Designing a minibinder for a pentapeptide repeat-containing protein

A phenylalanine in a loop lies at the centre of our site, with a short helix to one side and the edge of a strand to the other. It belongs to the target, a pentapeptide repeat-containing protein from Telmatospirillum, of which we may be seeing only one domain. All structures and binding outcomes here are computed predictions, and none is measured in an experiment.

The target sequence is: MFRLSGLASALEHMADFQTFSCAIVEDVVMPAKPLPDMSDATLIRCDLTAASMPEDLGNALFVDCRMSGLSFKGANIFNTRFIRCDLSGCRFVGCDLSAAQFEDCRLDDEAFQDSDIDTIEIIRSGATIAA

The starting binder, 86 residues long, is: MSQELEWEVWREINEIVLRHLKEFMEEVDENPGMSEEEVDEAFLKQFEKMEEEVSKVAEKFGVEEELAFRMMRSGIYLHVYLNFPN

That phenylalanine is target F20. The binder has three helices, and the third sets S74, Y77, L78 and Y81 against it. Each candidate mutates the best binder so far, which we call the working design. Residues belong to the binder unless marked as the target's.

We begin with E6D, Y81R and F84W. E6 in helix 1 grazes target I24, while F84, in the tail, rests on target L4. Y81 lies against target F20, P31 and K33 to P36, hydrogen bonding to the backbone there. Upon these mutations, the complex is predicted to form far less readily. No reliable pose emerges, so the loss of the well-embedded tyrosine is only a suspected cause.

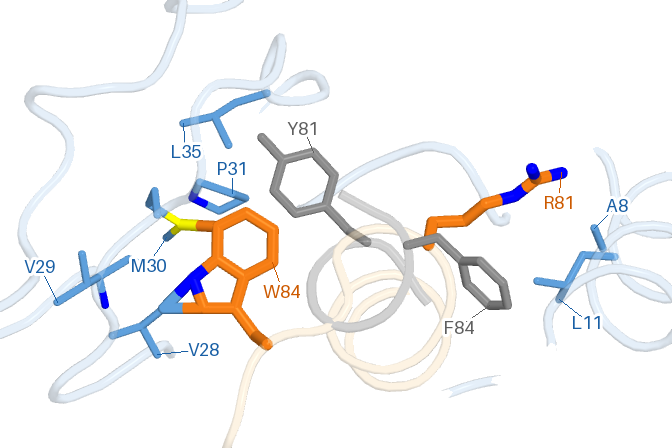
Y81R and F84W near target V28, M30, P31 and L35, with old side chains gray, new ones orange and target residues blue. Only one of the repeated predictions is pictured each time, with dashes for its possible hydrogen bonds; the text follows the consensus of the predictions, so the two can differ.

Candidate 2 makes Y77P and L82I in helix 3. Y77 covers target F17 to F20 and P36, and L82 meets target V28. Relative to the working design, the binder is severely impaired in predicted binding. It cannot be placed with confidence. Proline removes the ring and a backbone hydrogen bond donor, which probably distorts the helix.

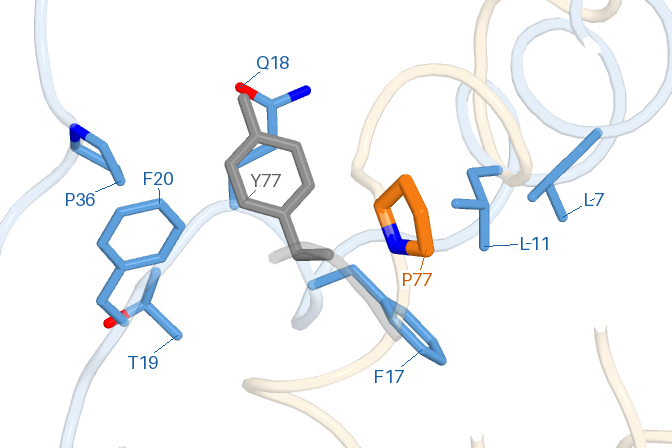
Y77P, laid onto the earlier design's pose, near target F17 to F20 and P36.

Candidate 3 combines F24Y, M25K and Y81K. In helix 1, F24 rests on target L7 and M25 brushes target L4 and L7, while Y81 sits beside target F20 and P31. Carrying these, the binder is expected to bind far worse than the working design. Its placement is uncertain, but a flexible, charged lysine seems a poor substitute for the tyrosine ring.

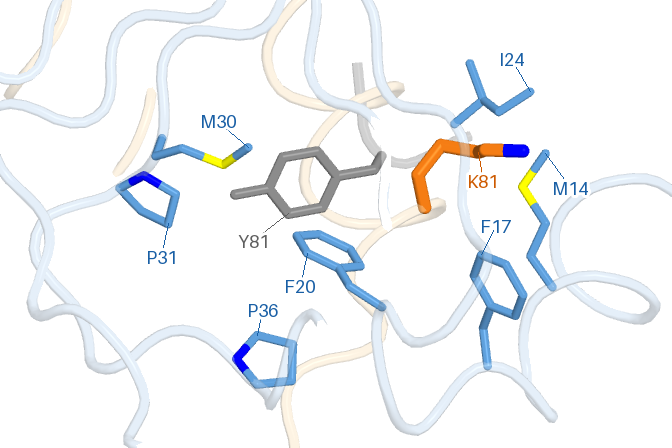
Y81K with target F17, F20, M30, P31 and P36.

Candidate 4 carries F24L, D40S and Y77R. F24 touches target L7, D40 in helix 2 skims target S9, A10 and H13, and Y77 spans target F17 to F20. Upon mutation, the modelled complex forms less readily. R77 bonds to the backbone of target F17 but gives up target Q18 and T19, and L24 hardly reaches target L7. Either lost ring could be responsible.

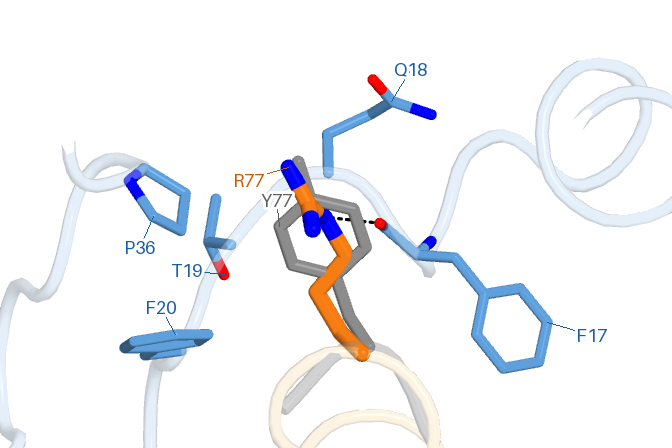
Y77R beside target F17, Q18, T19, F20 and P36.

Candidate 5 makes H79A and V80H in helix 3 and N86S in the tail. Only V80 has steady partners, target L7, A8 and L11. Predicted binding is improved, and this becomes the working design. H80 keeps those partners, A79 and S86 make no lasting contact, and some packing elsewhere is lost. The contacts do not explain the gain.

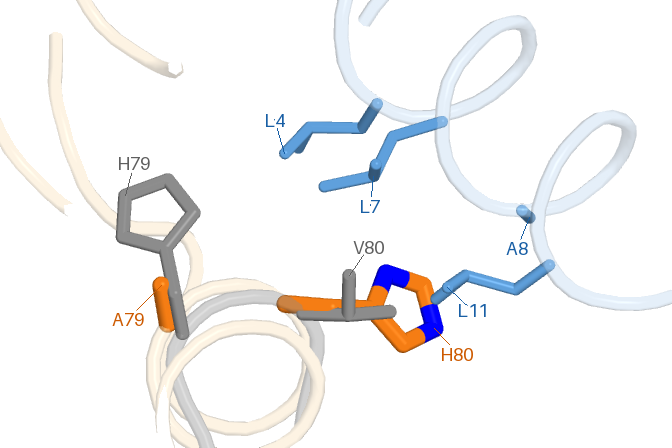
V80H and H79A with target L4, L7, A8 and L11.

Candidate 6 introduces S74H, H80L and L82F. S74 hydrogen bonds to the backbone of target T19 and S21, H80 lies on the target helix, and L82 touches target V28. The binder is predicted to bind far worse than the working design. No dependable pose results. Plausibly, histidine is too bulky for a spot where serine approaches the target backbone so closely.

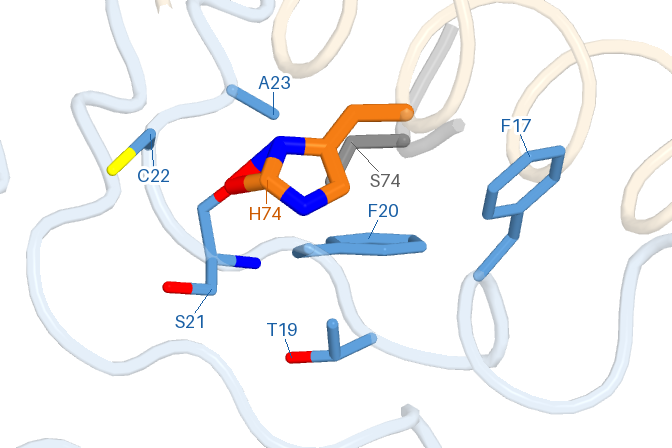
S74H beside target T19, F20, S21 and C22.

Candidate 7 has P32L, M71Q and Y77A. P32, in a loop, has no steady partner, M71 in helix 3 meets target C22, and Y77 covers target F17, Q18, F20 and P36. Upon these changes, the computed complex forms much less readily. A77 retains only the phenylalanines, Q71 makes glancing contact, and S74 loses its bond to target T19. Thinner packing along the target loop is the likely cost.

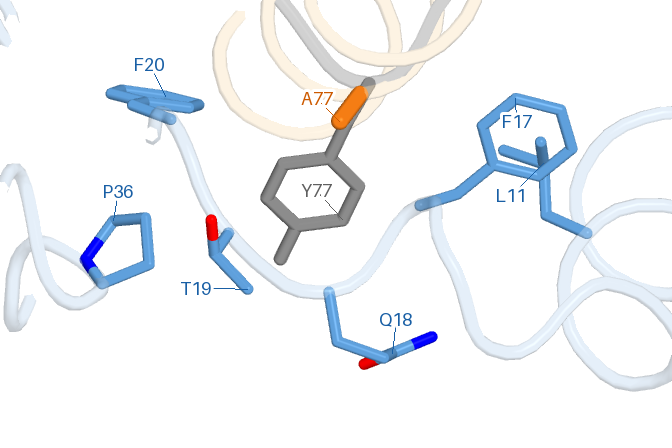
Y77A with target F17, Q18, F20 and P36.

Candidate 8 alters helix 1 with Q3L, E6R and M25S. Q3 grazes target L61, E6 grazes target I24, and M25 now leans on target R3. The binder is improved in modelled binding, and all three mutations are carried forward. L3 makes only light contact, but R6 hydrogen bonds to target T42 and the backbone of target D40, and S25 to the backbone of target R3 and S5. W7 also gains a bond to target E26. These polar links may share the credit.

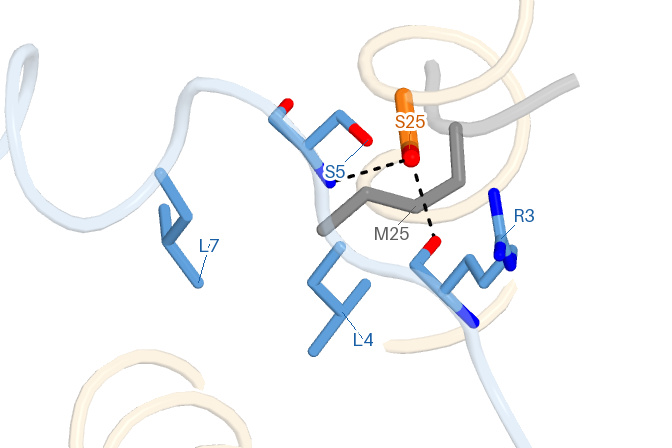
M25S beside target R3, L4, S5 and L7.

Candidate 9 makes W7M and S25A. W7 lies on target I24 and bonds to target E26, while S25 holds the backbone bonds just described. Carrying both mutations, the binder is predicted to bind better than the working design, and replaces it. M7 keeps target I24 and A25 settles on target G6, both without the old hydrogen bonds. Those bonds appear dispensable, and alanine may help by stabilizing helix 1.

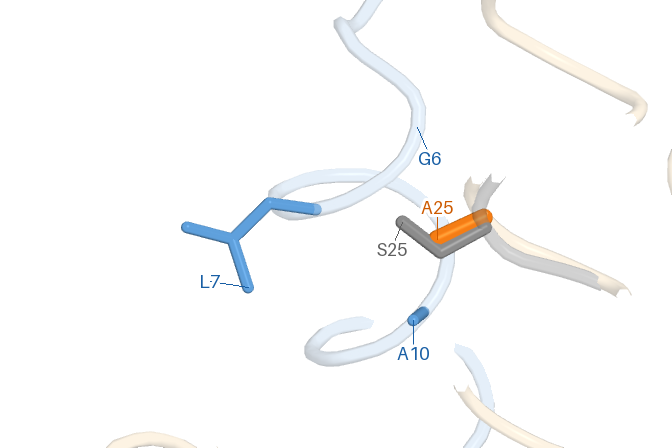
S25A near target G6, L7 and A10, with the old binder laid onto the new pose.

Candidate 10 combines W10Y, V39M and F84D. W10 covers target A23 and I24 and bonds to the latter's backbone. V39 skims target S9 and H13, and F84 now rests on target L7, A10 and M14. Upon mutation, the complex is expected to form less readily. Y10 keeps the packing without the bond, M39 brushes target G6, and D84 trades nonpolar contacts for a backbone bond to target K33. The losses at 10 and 84 may both matter.

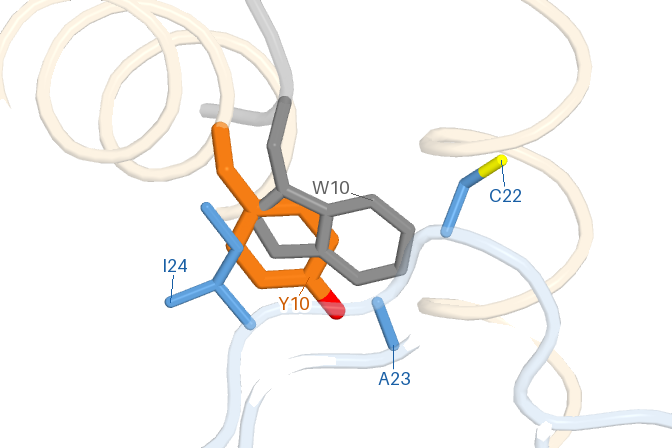
W10Y beside target C22, A23 and I24.

Candidate 11 places M71Q, R73S and S74G in helix 3. M71 touches target C22, R73 touches target F17, and S74 bonds to target T19 and S21. Computed binding is greatly impaired. Q71 adds a bond to the backbone of target C22 and S73 still meets target F17, but G74 loses the serine's bonds. Glycine is the likeliest cause, since it lacks the hydroxyl and also loosens helices.

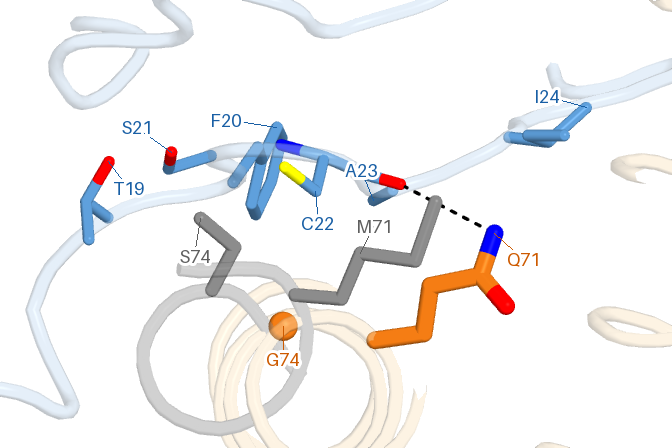
S74G and M71Q along target T19 to I24.

Candidate 12 carries F24E, V39L and Y81R. F24 now lies on target S9 and A10, V39 skims the same helix, and Y81 nests among target F20, M30, P31 and K33 to L35. This binder is predicted to bind far worse than the working design. The pose shifts, L39 loses contact, E24 only grazes target L7, and R81 only grazes target K33. Charged side chains apparently cannot reproduce the rings' packing.

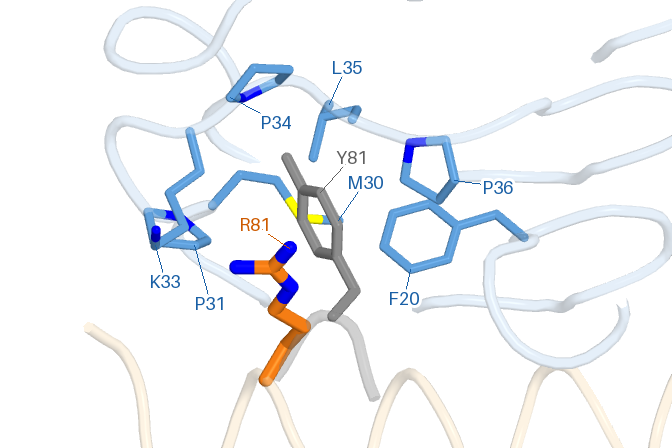
Y81R with target F20, M30, P31 and K33 to P36.

Candidate 13 makes F43L, R70G and Y77A. F43 in helix 2 meets target H13 and F17. R70 touches target C22, bonds to target S21 and forms a salt bridge with target D40, while Y77 covers the loop around target Q18. Upon these mutations, the modelled complex forms less readily. L43 moves to target A10, G70 loses the polar links, and A77 keeps only target F17 and F20. Each shortened side chain may contribute.

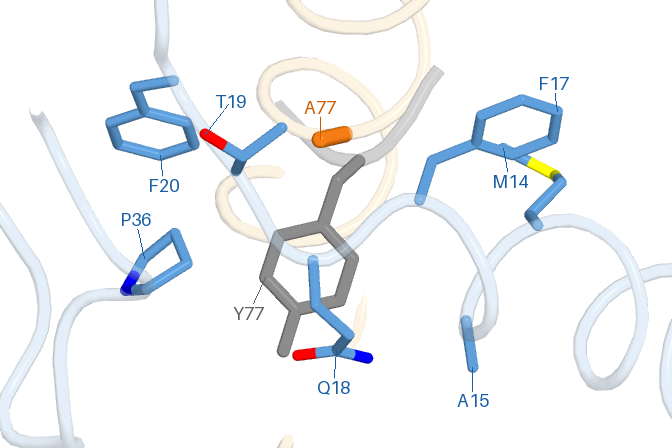
Y77A with target A15, F17 to F20 and P36.

Candidate 14 has M34I, I76V and F84Y. M34, in a loop, brushes target R3, I76 in helix 3 sits on target M14 and F17, and F84 lies along the target helix. Predicted binding is essentially unchanged, so the working design stays. I34 has no steady partner, V76 keeps target F17, and Y84 just reaches target L4. These positions seem to tolerate conservative changes.

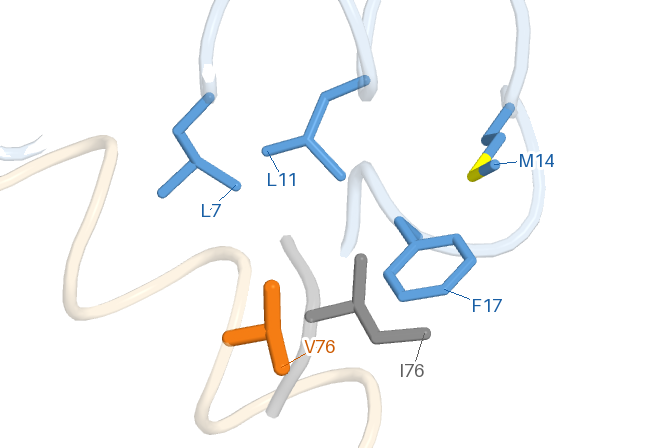
I76V near target L7, L11, M14 and F17.

Candidate 15 introduces R6Y, H80F and L82F. R6 bonds to target T42, H80 now touches target L11, M14 and A15, and L82 meets target V28. The binder is expected to bind far worse than the working design. Yet Y6 bonds to the backbone of target C22, F80 finds target L7 and L11, and F82 adds target M30 and P31. The contacts offer no clear explanation, and touching more residues evidently guarantees nothing.

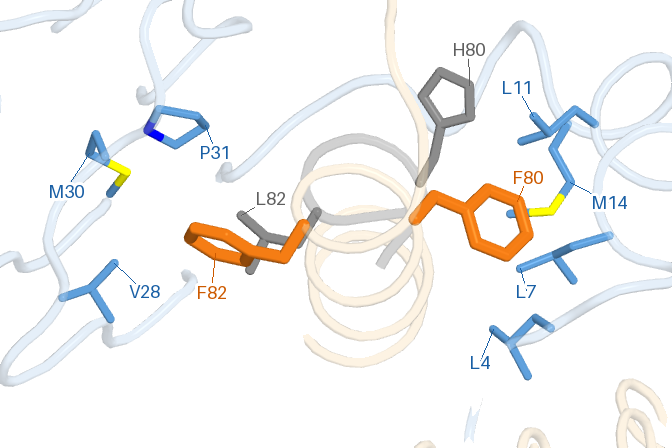
H80F and L82F with target L7, L11, V28, M30 and P31.

Candidate 16 combines F24W, Y81K and F84W. Both phenylalanines rest on the target helix, and Y81 lies between target F20 and the loop around target K33. Upon mutation, the complex is predicted to form far less readily. K81 merely brushes target Q18, W24 moves to target L7 and L11, and W84 moves to target V25 and V28. The rearrangement suggests that Y81 anchors this end of the binder.

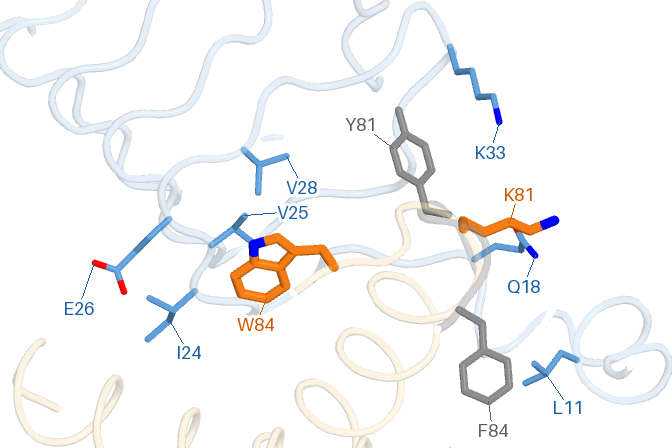
Y81K and F84W with target Q18, V25, V28 and K33.

Candidate 17 makes Y77R and A79K. Y77 covers target A15, F17 to F20 and P36, whereas A79 scarcely reaches target M14. Relative to the working design, modelled binding is impaired. R77 keeps only target F17 and F20, and K79 finds no steady partner. As in candidate 4, arginine probably replaces only part of the ring's broad surface.

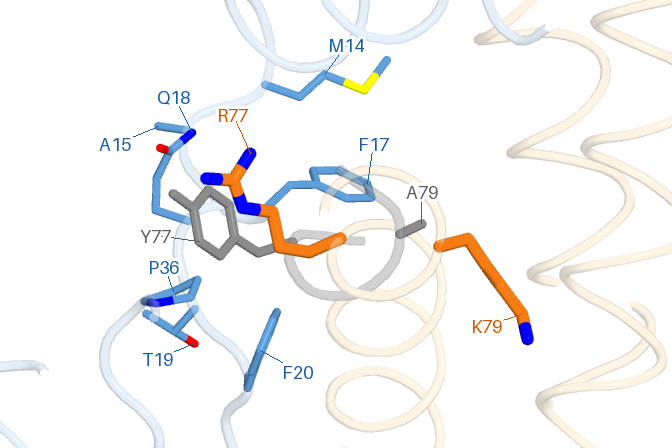
Y77R and A79K near target M14, A15, F17 to F20 and P36.

Candidate 18 carries R70K, I76D and F84Y. R70 engages target S21, C22 and D40, I76 sits on target M14 and F17, and F84 touches target L7, A10 and M14. The binder is predicted to bind far worse than the working design, and no trustworthy pose is found. Because F84Y is tolerated in candidate 14, suspicion falls on I76D, which puts a charge against nonpolar residues, although R70K may contribute.

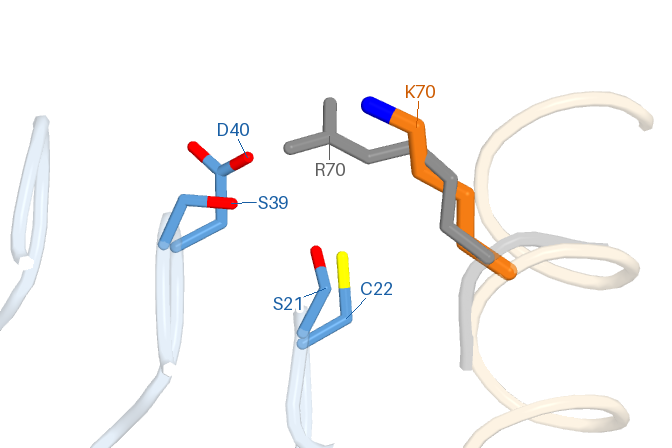
R70K beside target S21, C22, S39 and D40.

The best design overall is candidate 9, which is predicted to bind far better than the start and has a confidently modelled interface. It carries Q3L, E6R, W7M, M25A, H79A, V80H and N86S.

Its sequence is: MSLELRMEVWREINEIVLRHLKEFAEEVDENPGMSEEEVDEAFLKQFEKMEEEVSKVAEKFGVEEELAFRMMRSGIYLAHYLNFPS

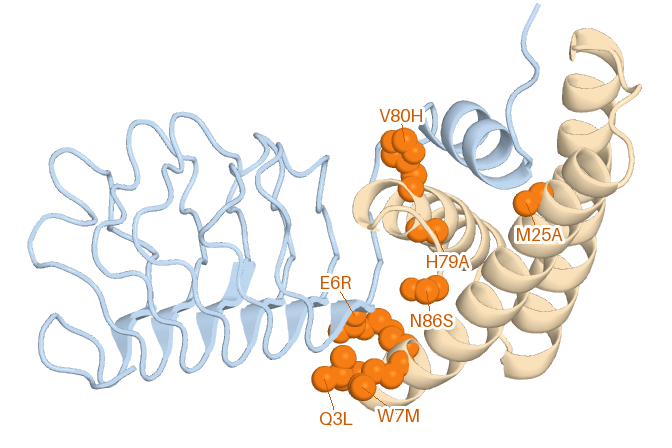
The whole final complex, with the target pale blue, the binder pale orange and side chains that differ from the start as orange spheres.

What does this target want? The mutations come in groups, so lessons about single positions remain inferences. Above all, the predictions favor a third helix with tyrosine at 77 across target F17 to F20, tyrosine at 81 against target F20 and the loop from target M30 to L35, and a small serine at 74 bonding to the target backbone. Every candidate that replaces one of these fares worse. In support, they favor isoleucine or valine at 76, leucine at 82, phenylalanine at 24 and 43, W10 at the target's strand edge, and R70 paired with target D40.

The predicted gains lie around that core, in combinations that include arginine at 6, methionine at 7, a small residue at 25 and histidine at 80. The predictions disfavor charge at 76, 77 or 81, proline or alanine at 77, glycine or histidine at 74, and phenylalanine at 82 together with a large nonpolar residue at 80.